A phenylalanine one place from the end of the chain marks the site on this target, integration host factor from Actinomycetota. The binder is a nanobody, numbered sequentially along its chain and not by an antibody scheme. All structures and binding effects here are model predictions, and experiments might show something different.

Target sequence: MAPPQLTDAQRRAALAKAAEARRVRAEMKELLRTGSLNLSEVFERAEDEQIVANTKVFAVLISLPGFGKIKAKRLMEDLSIAENRRVRGLGDRQRAKLLEIFS

Starting nanobody: QVQLAETGGGLVQPGGARTLSCAASESVSSFLKMGWYRQAPGKPRELVAEILNGDYVIYGDSLKGRFTISRDNAANTVNLQMNNLAPEDTALYYCNALRVTRGGHYLYWGQGTQVTVSS

In silico complex, binder last:
């Protein structure tokens, strides 16, 4: 008879999941900006944390000290990393080169 | 307490070449990156070139092809080779270095060296 209340419960769950992702990424970006978290540690966390693994590589790079949007775009082009690539999607050589540059 | 010292500036004729050197009081390989910036009178400071680990280099938009940045670990310098200089390259050239630690990140600047390209 009445439509199920799945939209309210499903909306709240989706909003909570989105809010958690935003919180985790904001914290990660702040730690990257201050140097309290480095790129190697991001890659390690991505092995066990879906939110980190699904973070765009571009967002990680622009959070690194001294590395803004223009430099990050150029670096991704130089390494043939697609604009919307996520951390989990990095190839082994791309991952190794990024670690070499930022270690 | 990091100190950076630029040398190699001076007067040069159009079409000429010049190499700038930036000596550091600590190992140049201990920084995340080192770079060269320049500032002409009445203009904002702009990136000329920077070099990161693994010799990854980034050049300013209009400067690639004429300028080359390199790290010389034996001399403990970061060098900027400038070729085919023109009057618009006249500027005060600064070296900088970025160190990143878990305690913070620190950006160091040299005092600059003047390059003047006479018309």
């Amino acid at each position: 008879m009445a439509p199920p209340q799945l939209t309210d419960a499903q909306r709240r769950a989706a909003l909570a999941k989105a809010a958690e992702a935003r919180r985790v990424r904001a914290e990660m970006k702040e730690l990257l900006r201050t140097g309290s978290l480095n790129l190697s540690e991001v890659f390690e966390r991505a092995e066990d944390e879906q939110i980190v693994a699904n973070t765009k590589v571009f967002a990680v790079l622009i959070s690194l000290p001294g590395f803004g949007k223009i430099k990050a775009k150029r670096l991704m082009e130089d390494l043939s990393i697609a604009e919307n690539r996520r951390v989990r999607g990095l190839g082994d050589r791309q991952r190794a080169k990024l670690l070499e540059i930022f270690s | 307490q990091v100190q950076l010292a630029e040398t190699g500036g001076g007067l040069v004729q159009p079409g000429g070449a010049r190499t700038l050197s930036c000596a550091a009081s600590e190992s140049v390989s201990s920084f995340l990156k080192m770079g060269w910036y320049r500032q002409a009178p009445g203009k904002p400071r702009e990136l000329v070139a920077e070099i990161l680990n693994g010799d990854y280099v980034i050049y300013g938009d209009s400067l690639k092809g004429r300028f080359t940045i390199s790290r010389d670990n034996a001399a403990n310098t970061v060098n900027l080779q400038m070729n085919n200089l023109a009057p618009e390259d006249t500027a005060l050239y600064y070296c900088n270095a970025l160190r990143v630690t878990r305690g913070g990140h620190y950006l160091y600047w040299g005092q600059g060296t003047q390059v003047t390209v006479s018309s």

At the start, the nanobody's CDR1 touches the target's F102 and G66. CDR2 lies against the target's I101 and a helix carrying K71, R74, L75 and D78, while CDR3 covers target P65 and reaches S36 and E41. Mutations are always in the nanobody. Each variant is made from the best design so far and compared with it, and its mutations carry forward only where stated.

I58E puts an acid in place of a CDR2 isoleucine that rests against the target's K71. The predicted effect is strongly negative, and the complex cannot be modelled with confidence. A glutamate might seem to suit a lysine, but the isoleucine probably uses the hydrocarbon part of that side chain, where a charge would be costly to bury.

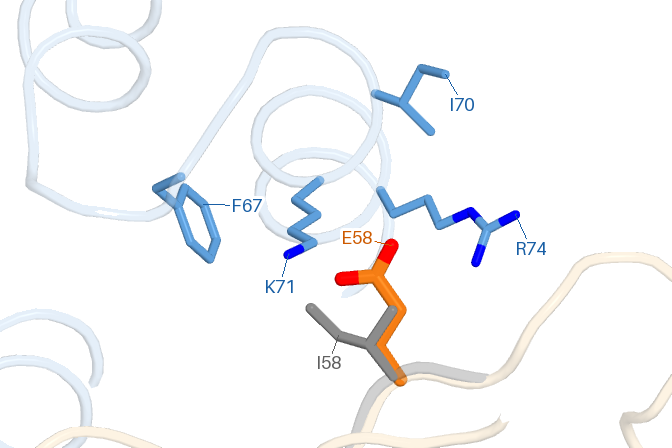
I58E overlaid on the earlier pose near target F67, I70, K71 and R74, with the old side chain gray, the new one orange and target residues blue. Dashes in these pictures mark polar contacts in a single prediction; the text goes by what most predictions agree on, which may be fewer bonds.

K33Q and I58D come together. K33, in CDR1, touches target G66 and hydrogen bonds to its backbone, close to the like charge of target K71, which I58 also contacts. The pair has a strongly negative predicted effect and leaves no reliable pose. Any relief of charge repulsion seems outweighed, though the blame cannot be divided between the mutations.

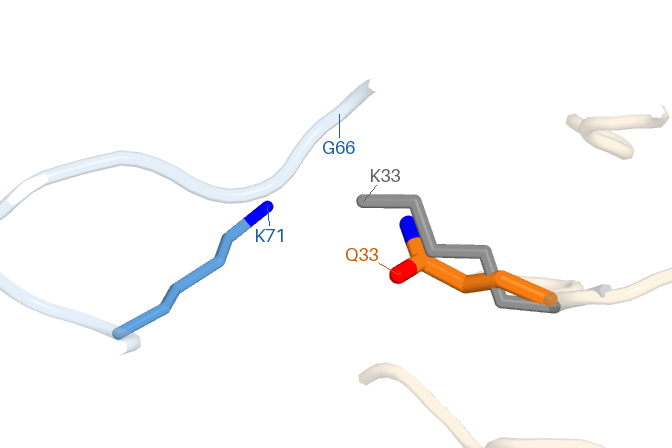
K33Q overlaid on the earlier pose, with target G66 and K71.

N53H changes a CDR2 asparagine that lies on target I101 and hydrogen bonds to the backbone of target S103. The predicted effect is positive, and the mutation is kept. Histidine retains both contacts, settles against S103 and adds a backbone-to-backbone hydrogen bond with I101. Nearby, the nanobody's L52 now reaches target F102, and its G54 backbone bonds to target K97. The ring probably seats the loop more closely on the target's C-terminus.

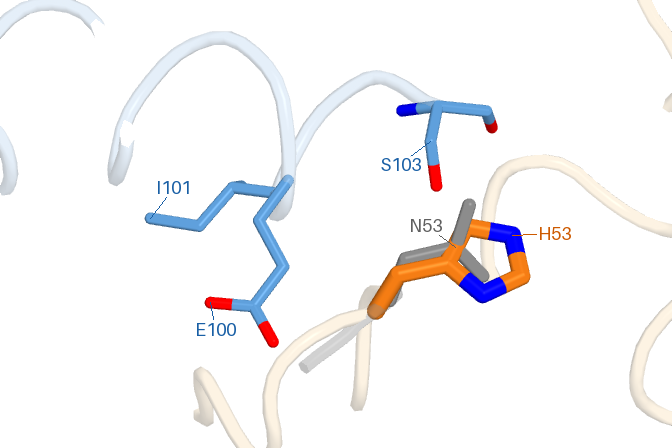
N53H beside target E100, I101 and S103.

G54N and G104T give side chains to two glycines. G54 makes that backbone bond to target K97, while G104, in CDR3, only grazes target T34. Here the predicted effect is strongly negative, with no dependable placement of the nanobody. Either loop may need glycine's small size or backbone freedom.

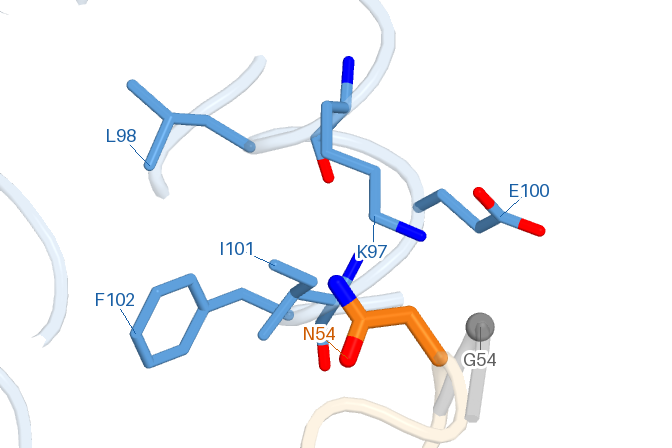
G54N overlaid on the earlier pose, with target K97, L98, E100, I101 and F102.

The next variant pairs K33R, at the lysine bonded to target G66, with H105P, at a CDR3 histidine resting on target P65. Its predicted effect is strongly negative, and the pose becomes uncertain. Arginine may be too bulky beside G66, or proline may constrain CDR3; this variant alone cannot say which.

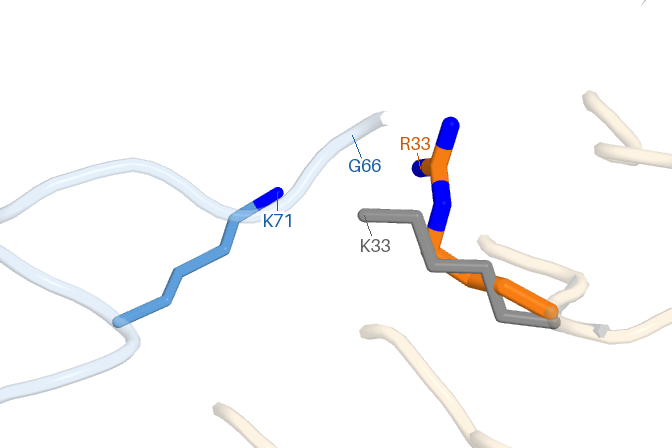
K33R overlaid on the earlier pose, with target G66 and K71.

L52F enlarges the CDR2 leucine that sits against target I101 and F102. The predicted effect proves strongly negative. The ring keeps both contacts and adds target F67. The neighbouring H53 gains a hydrogen bond to target S103 but loses its packing there, along with its backbone bond to I101. The loop may have shifted, although these changes hardly explain so large a loss.

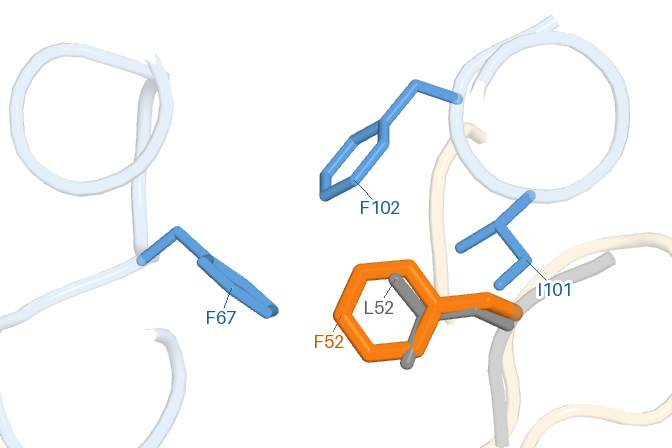
L52F among target F67, I101 and F102.

Y59R replaces a CDR2 tyrosine that, in the best design so far, only brushes target R74. A strongly negative effect is predicted. The arginine makes equally little contact, and the bond between the nanobody's G54 and target K97 disappears. Placing a positive charge near R74 may be unfavourable, but the contacts offer little explanation.

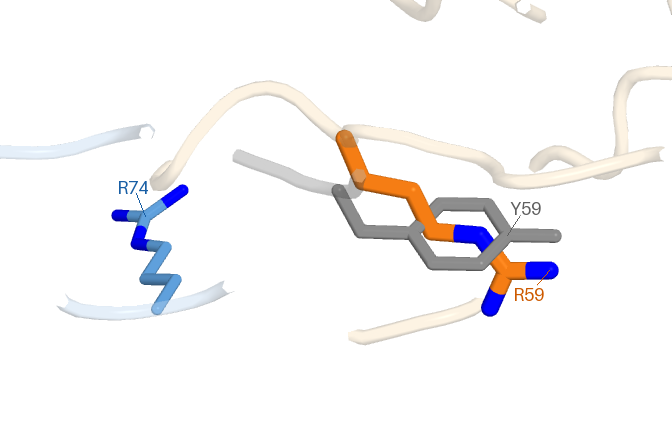
Y59R near target R74.

K33Y, on its own, swaps the lysine bonded to target G66 for an aromatic ring. The predicted effect is strongly negative, and no trustworthy pose emerges. A slender, flexible lysine can probably reach that backbone in a way that a rigid ring cannot.

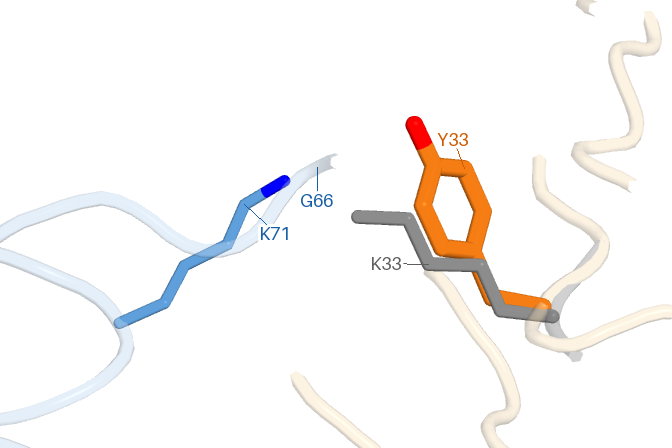
K33Y overlaid on the earlier pose, with target G66 and K71.

H53G removes the ring that lies on target I101 and S103 and hydrogen bonds to the S103 backbone. For this variant the predicted effect is strongly negative, with the binding mode left in doubt. Glycine probably gives up the packing and loosens the loop as well.

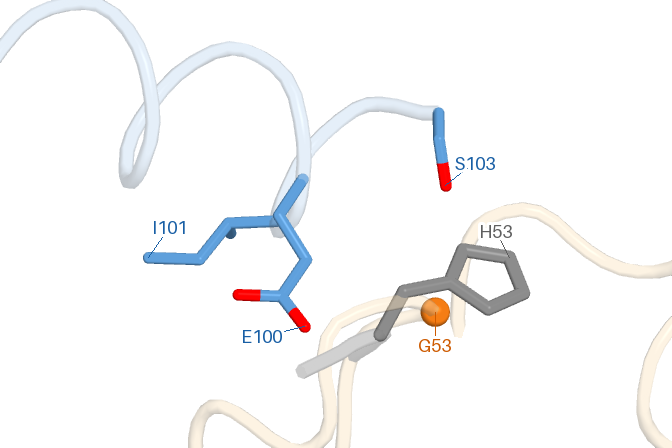
H53G overlaid on the earlier pose, with target E100, I101 and S103.

L32R, at a CDR1 leucine touching target F102, is combined with H105P, at the histidine on target P65. The predicted effect is positive, and both mutations carry forward. R32 stays against F102, as suits a flat, charged group beside an aromatic ring, and P105 touches target T34 as well as P65. The nanobody's H53 loses its backbone bond to I101. Neither mutation can be credited separately, but since proline is tolerated here, K33R is the likelier cause of the earlier pair's loss.

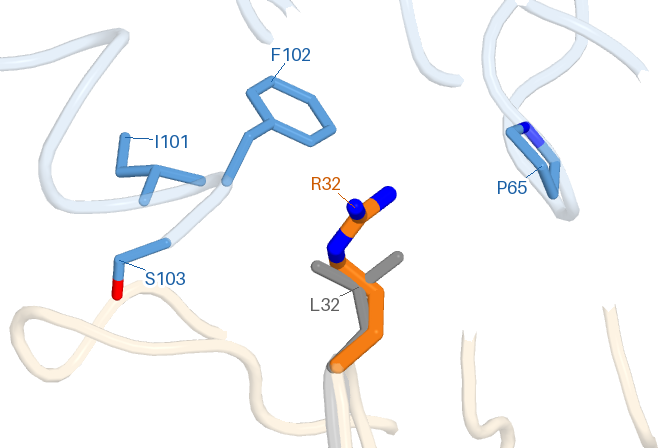
L32R with target P65, I101, F102 and S103.

E50Q neutralises the CDR2 glutamate that lies against target K71 and forms a salt bridge with it. The predicted effect is strongly negative, and the nanobody no longer finds a convincing position. Glutamine has nearly the same shape, so the charge is probably what matters. It may also offset the repulsion between K71 and the nanobody's K33.

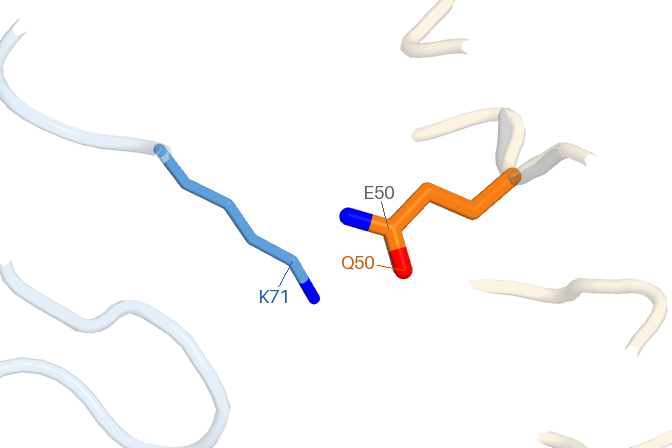
E50Q overlaid on the earlier pose, with target K71.

R102H and G104T both alter CDR3. The nanobody's R102 forms a salt bridge with target E41 and a hydrogen bond to the backbone of target S36, while G104 skims target T34. Together they have a strongly negative predicted effect and yield no well-defined complex. Histidine, shorter and mostly uncharged, is unlikely to replace both bonds, but G104T could also be responsible.

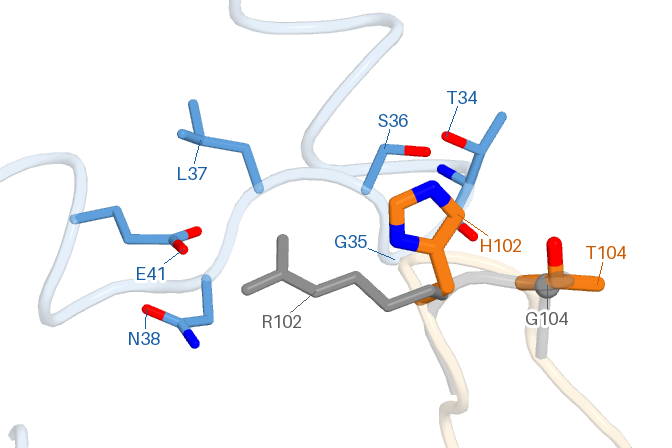
R102H and G104T overlaid on the earlier pose, with target T34, G35, S36, L37, N38 and E41.

Y59H and L98A shrink two side chains. The backbone of Y59 at this stage hydrogen bonds to target R74, and L98, in CDR3, leans on target P65. The predicted effect is negative. Neither new residue keeps a steady hold on the target, and the nanobody's E50 loses its packing against K71. Alanine is probably too short to reach P65, though either mutation may contribute.

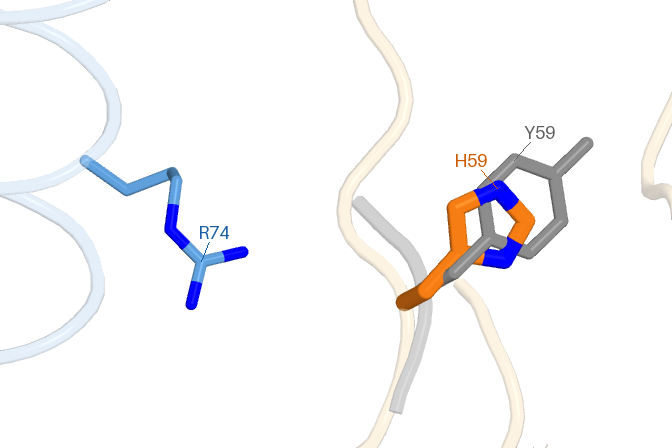
Y59H near target R74.

K33L and H53V put aliphatic side chains in place of the lysine bonded to target G66 and the histidine on target I101 and S103. The predicted effect comes out strongly negative. L33 only grazes G66, and V53 sits loosely by target E100, I101 and S103. The nanobody's E50 also stops packing against target K71, as does its L52 against F102. Leucine cannot make the lysine's hydrogen bond and valine covers less surface than histidine, so both may loosen the interface.

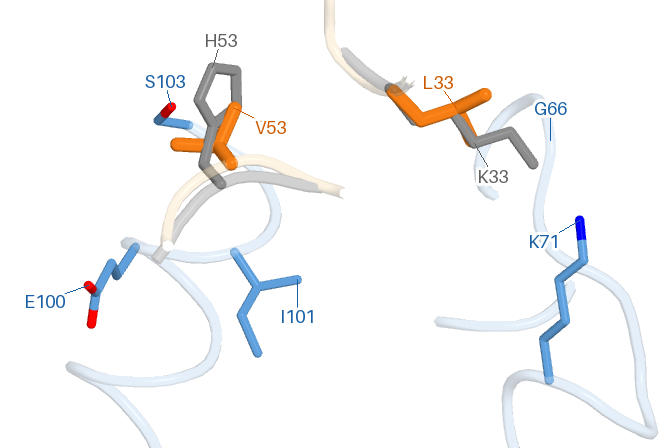
H53V and K33L with target G66, K71, E100, I101 and S103.

I58V trims one carbon from the isoleucine, which now contacts target F67 as well as K71. Its predicted effect is strongly negative, and the modelled pose is unreliable. As valine is also nonpolar, the position seems to need isoleucine's full reach in addition to its hydrophobic character.

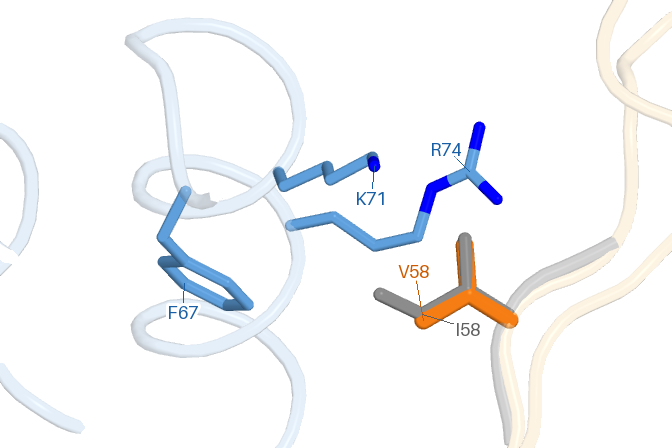
I58V overlaid on the earlier pose, with target F67, K71 and R74.

L52Y puts a tyrosine where leucine meets target I101 and F102. The predicted effect is positive, and the mutation is retained. The ring keeps these contacts and extends to target F67, perhaps filling the hydrophobic patch more fully. Phenylalanine touches the same residues yet fares far worse, a difference the contacts do not explain. The hydroxyl may matter, or the background, which now includes L32R and H105P.

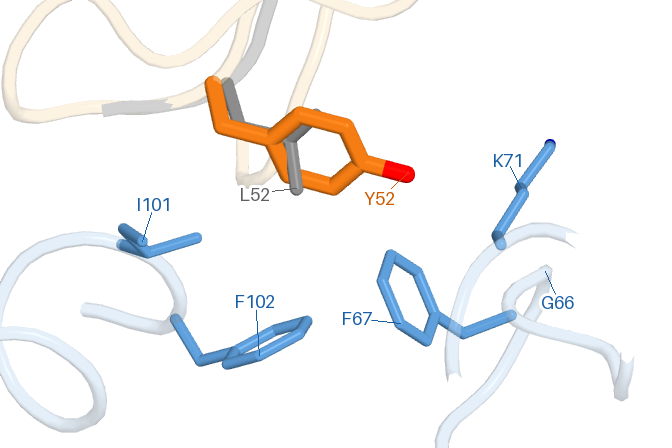
L52Y with target G66, F67, K71, I101 and F102.

V57T adds polarity at a CDR2 position with no steady target contact. The predicted effect is neutral, so valine stays. Threonine likewise makes no lasting contact, and although the nanobody's E50 loses its packing against target K71, a swap of similar shape away from the target seems to matter little.

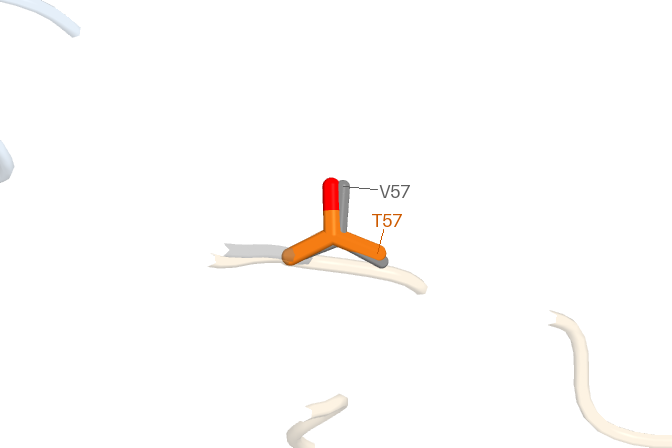
V57T, with no target residue close enough to be drawn.

The best design overall carries L32R, L52Y, N53H and H105P. Its interface is modelled with confidence, and its predicted effect on binding relative to the start is strongly positive.

Final nanobody: QVQLAETGGGLVQPGGARTLSCAASESVSSFRKMGWYRQAPGKPRELVAEIYHGDYVIYGDSLKGRFTISRDNAANTVNLQMNNLAPEDTALYYCNALRVTRGGPYLYWGQGTQVTVSS

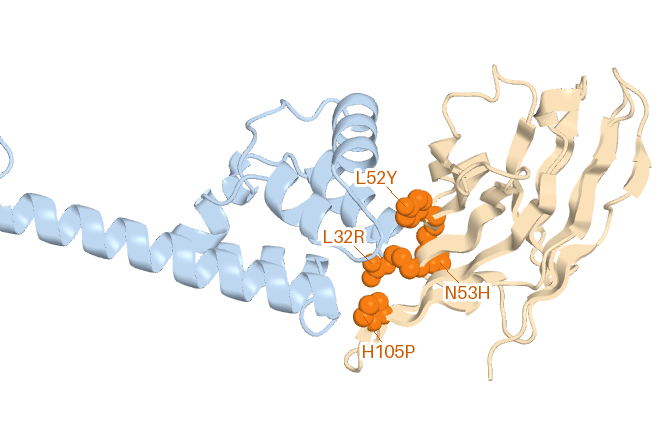
The whole final complex, with the target pale blue, the nanobody pale orange and the side chains that differ from the start as orange spheres.

The predictions favour a nanobody that covers the target's F67, I101, F102 and C-terminal S103, with tyrosine at 52 and histidine at 53. In the final model, its R32 lies on F102 and hydrogen bonds to that residue's backbone, while its Y56, never varied, touches target L75 and I101 and bonds to D78. Around target K71, the preference is for an acid at nanobody position 50, a full-length isoleucine at 58 and a lysine at 33 to reach the backbone of target G66.

In CDR3, the favoured design surrounds target P65 with nonpolar L98, V100 and P105, and keeps R102 for target E41 and S36, though none of these is tested alone. The predictions argue against an acid or a shorter side chain at nanobody position 58, losing the charge at 50, replacing K33, stripping the side chain from 53, and arginine at 59. Phenylalanine is not a safe stand-in for tyrosine at 52, and the glycines at 54 and 104 are best left in place, on the weaker evidence of paired mutations.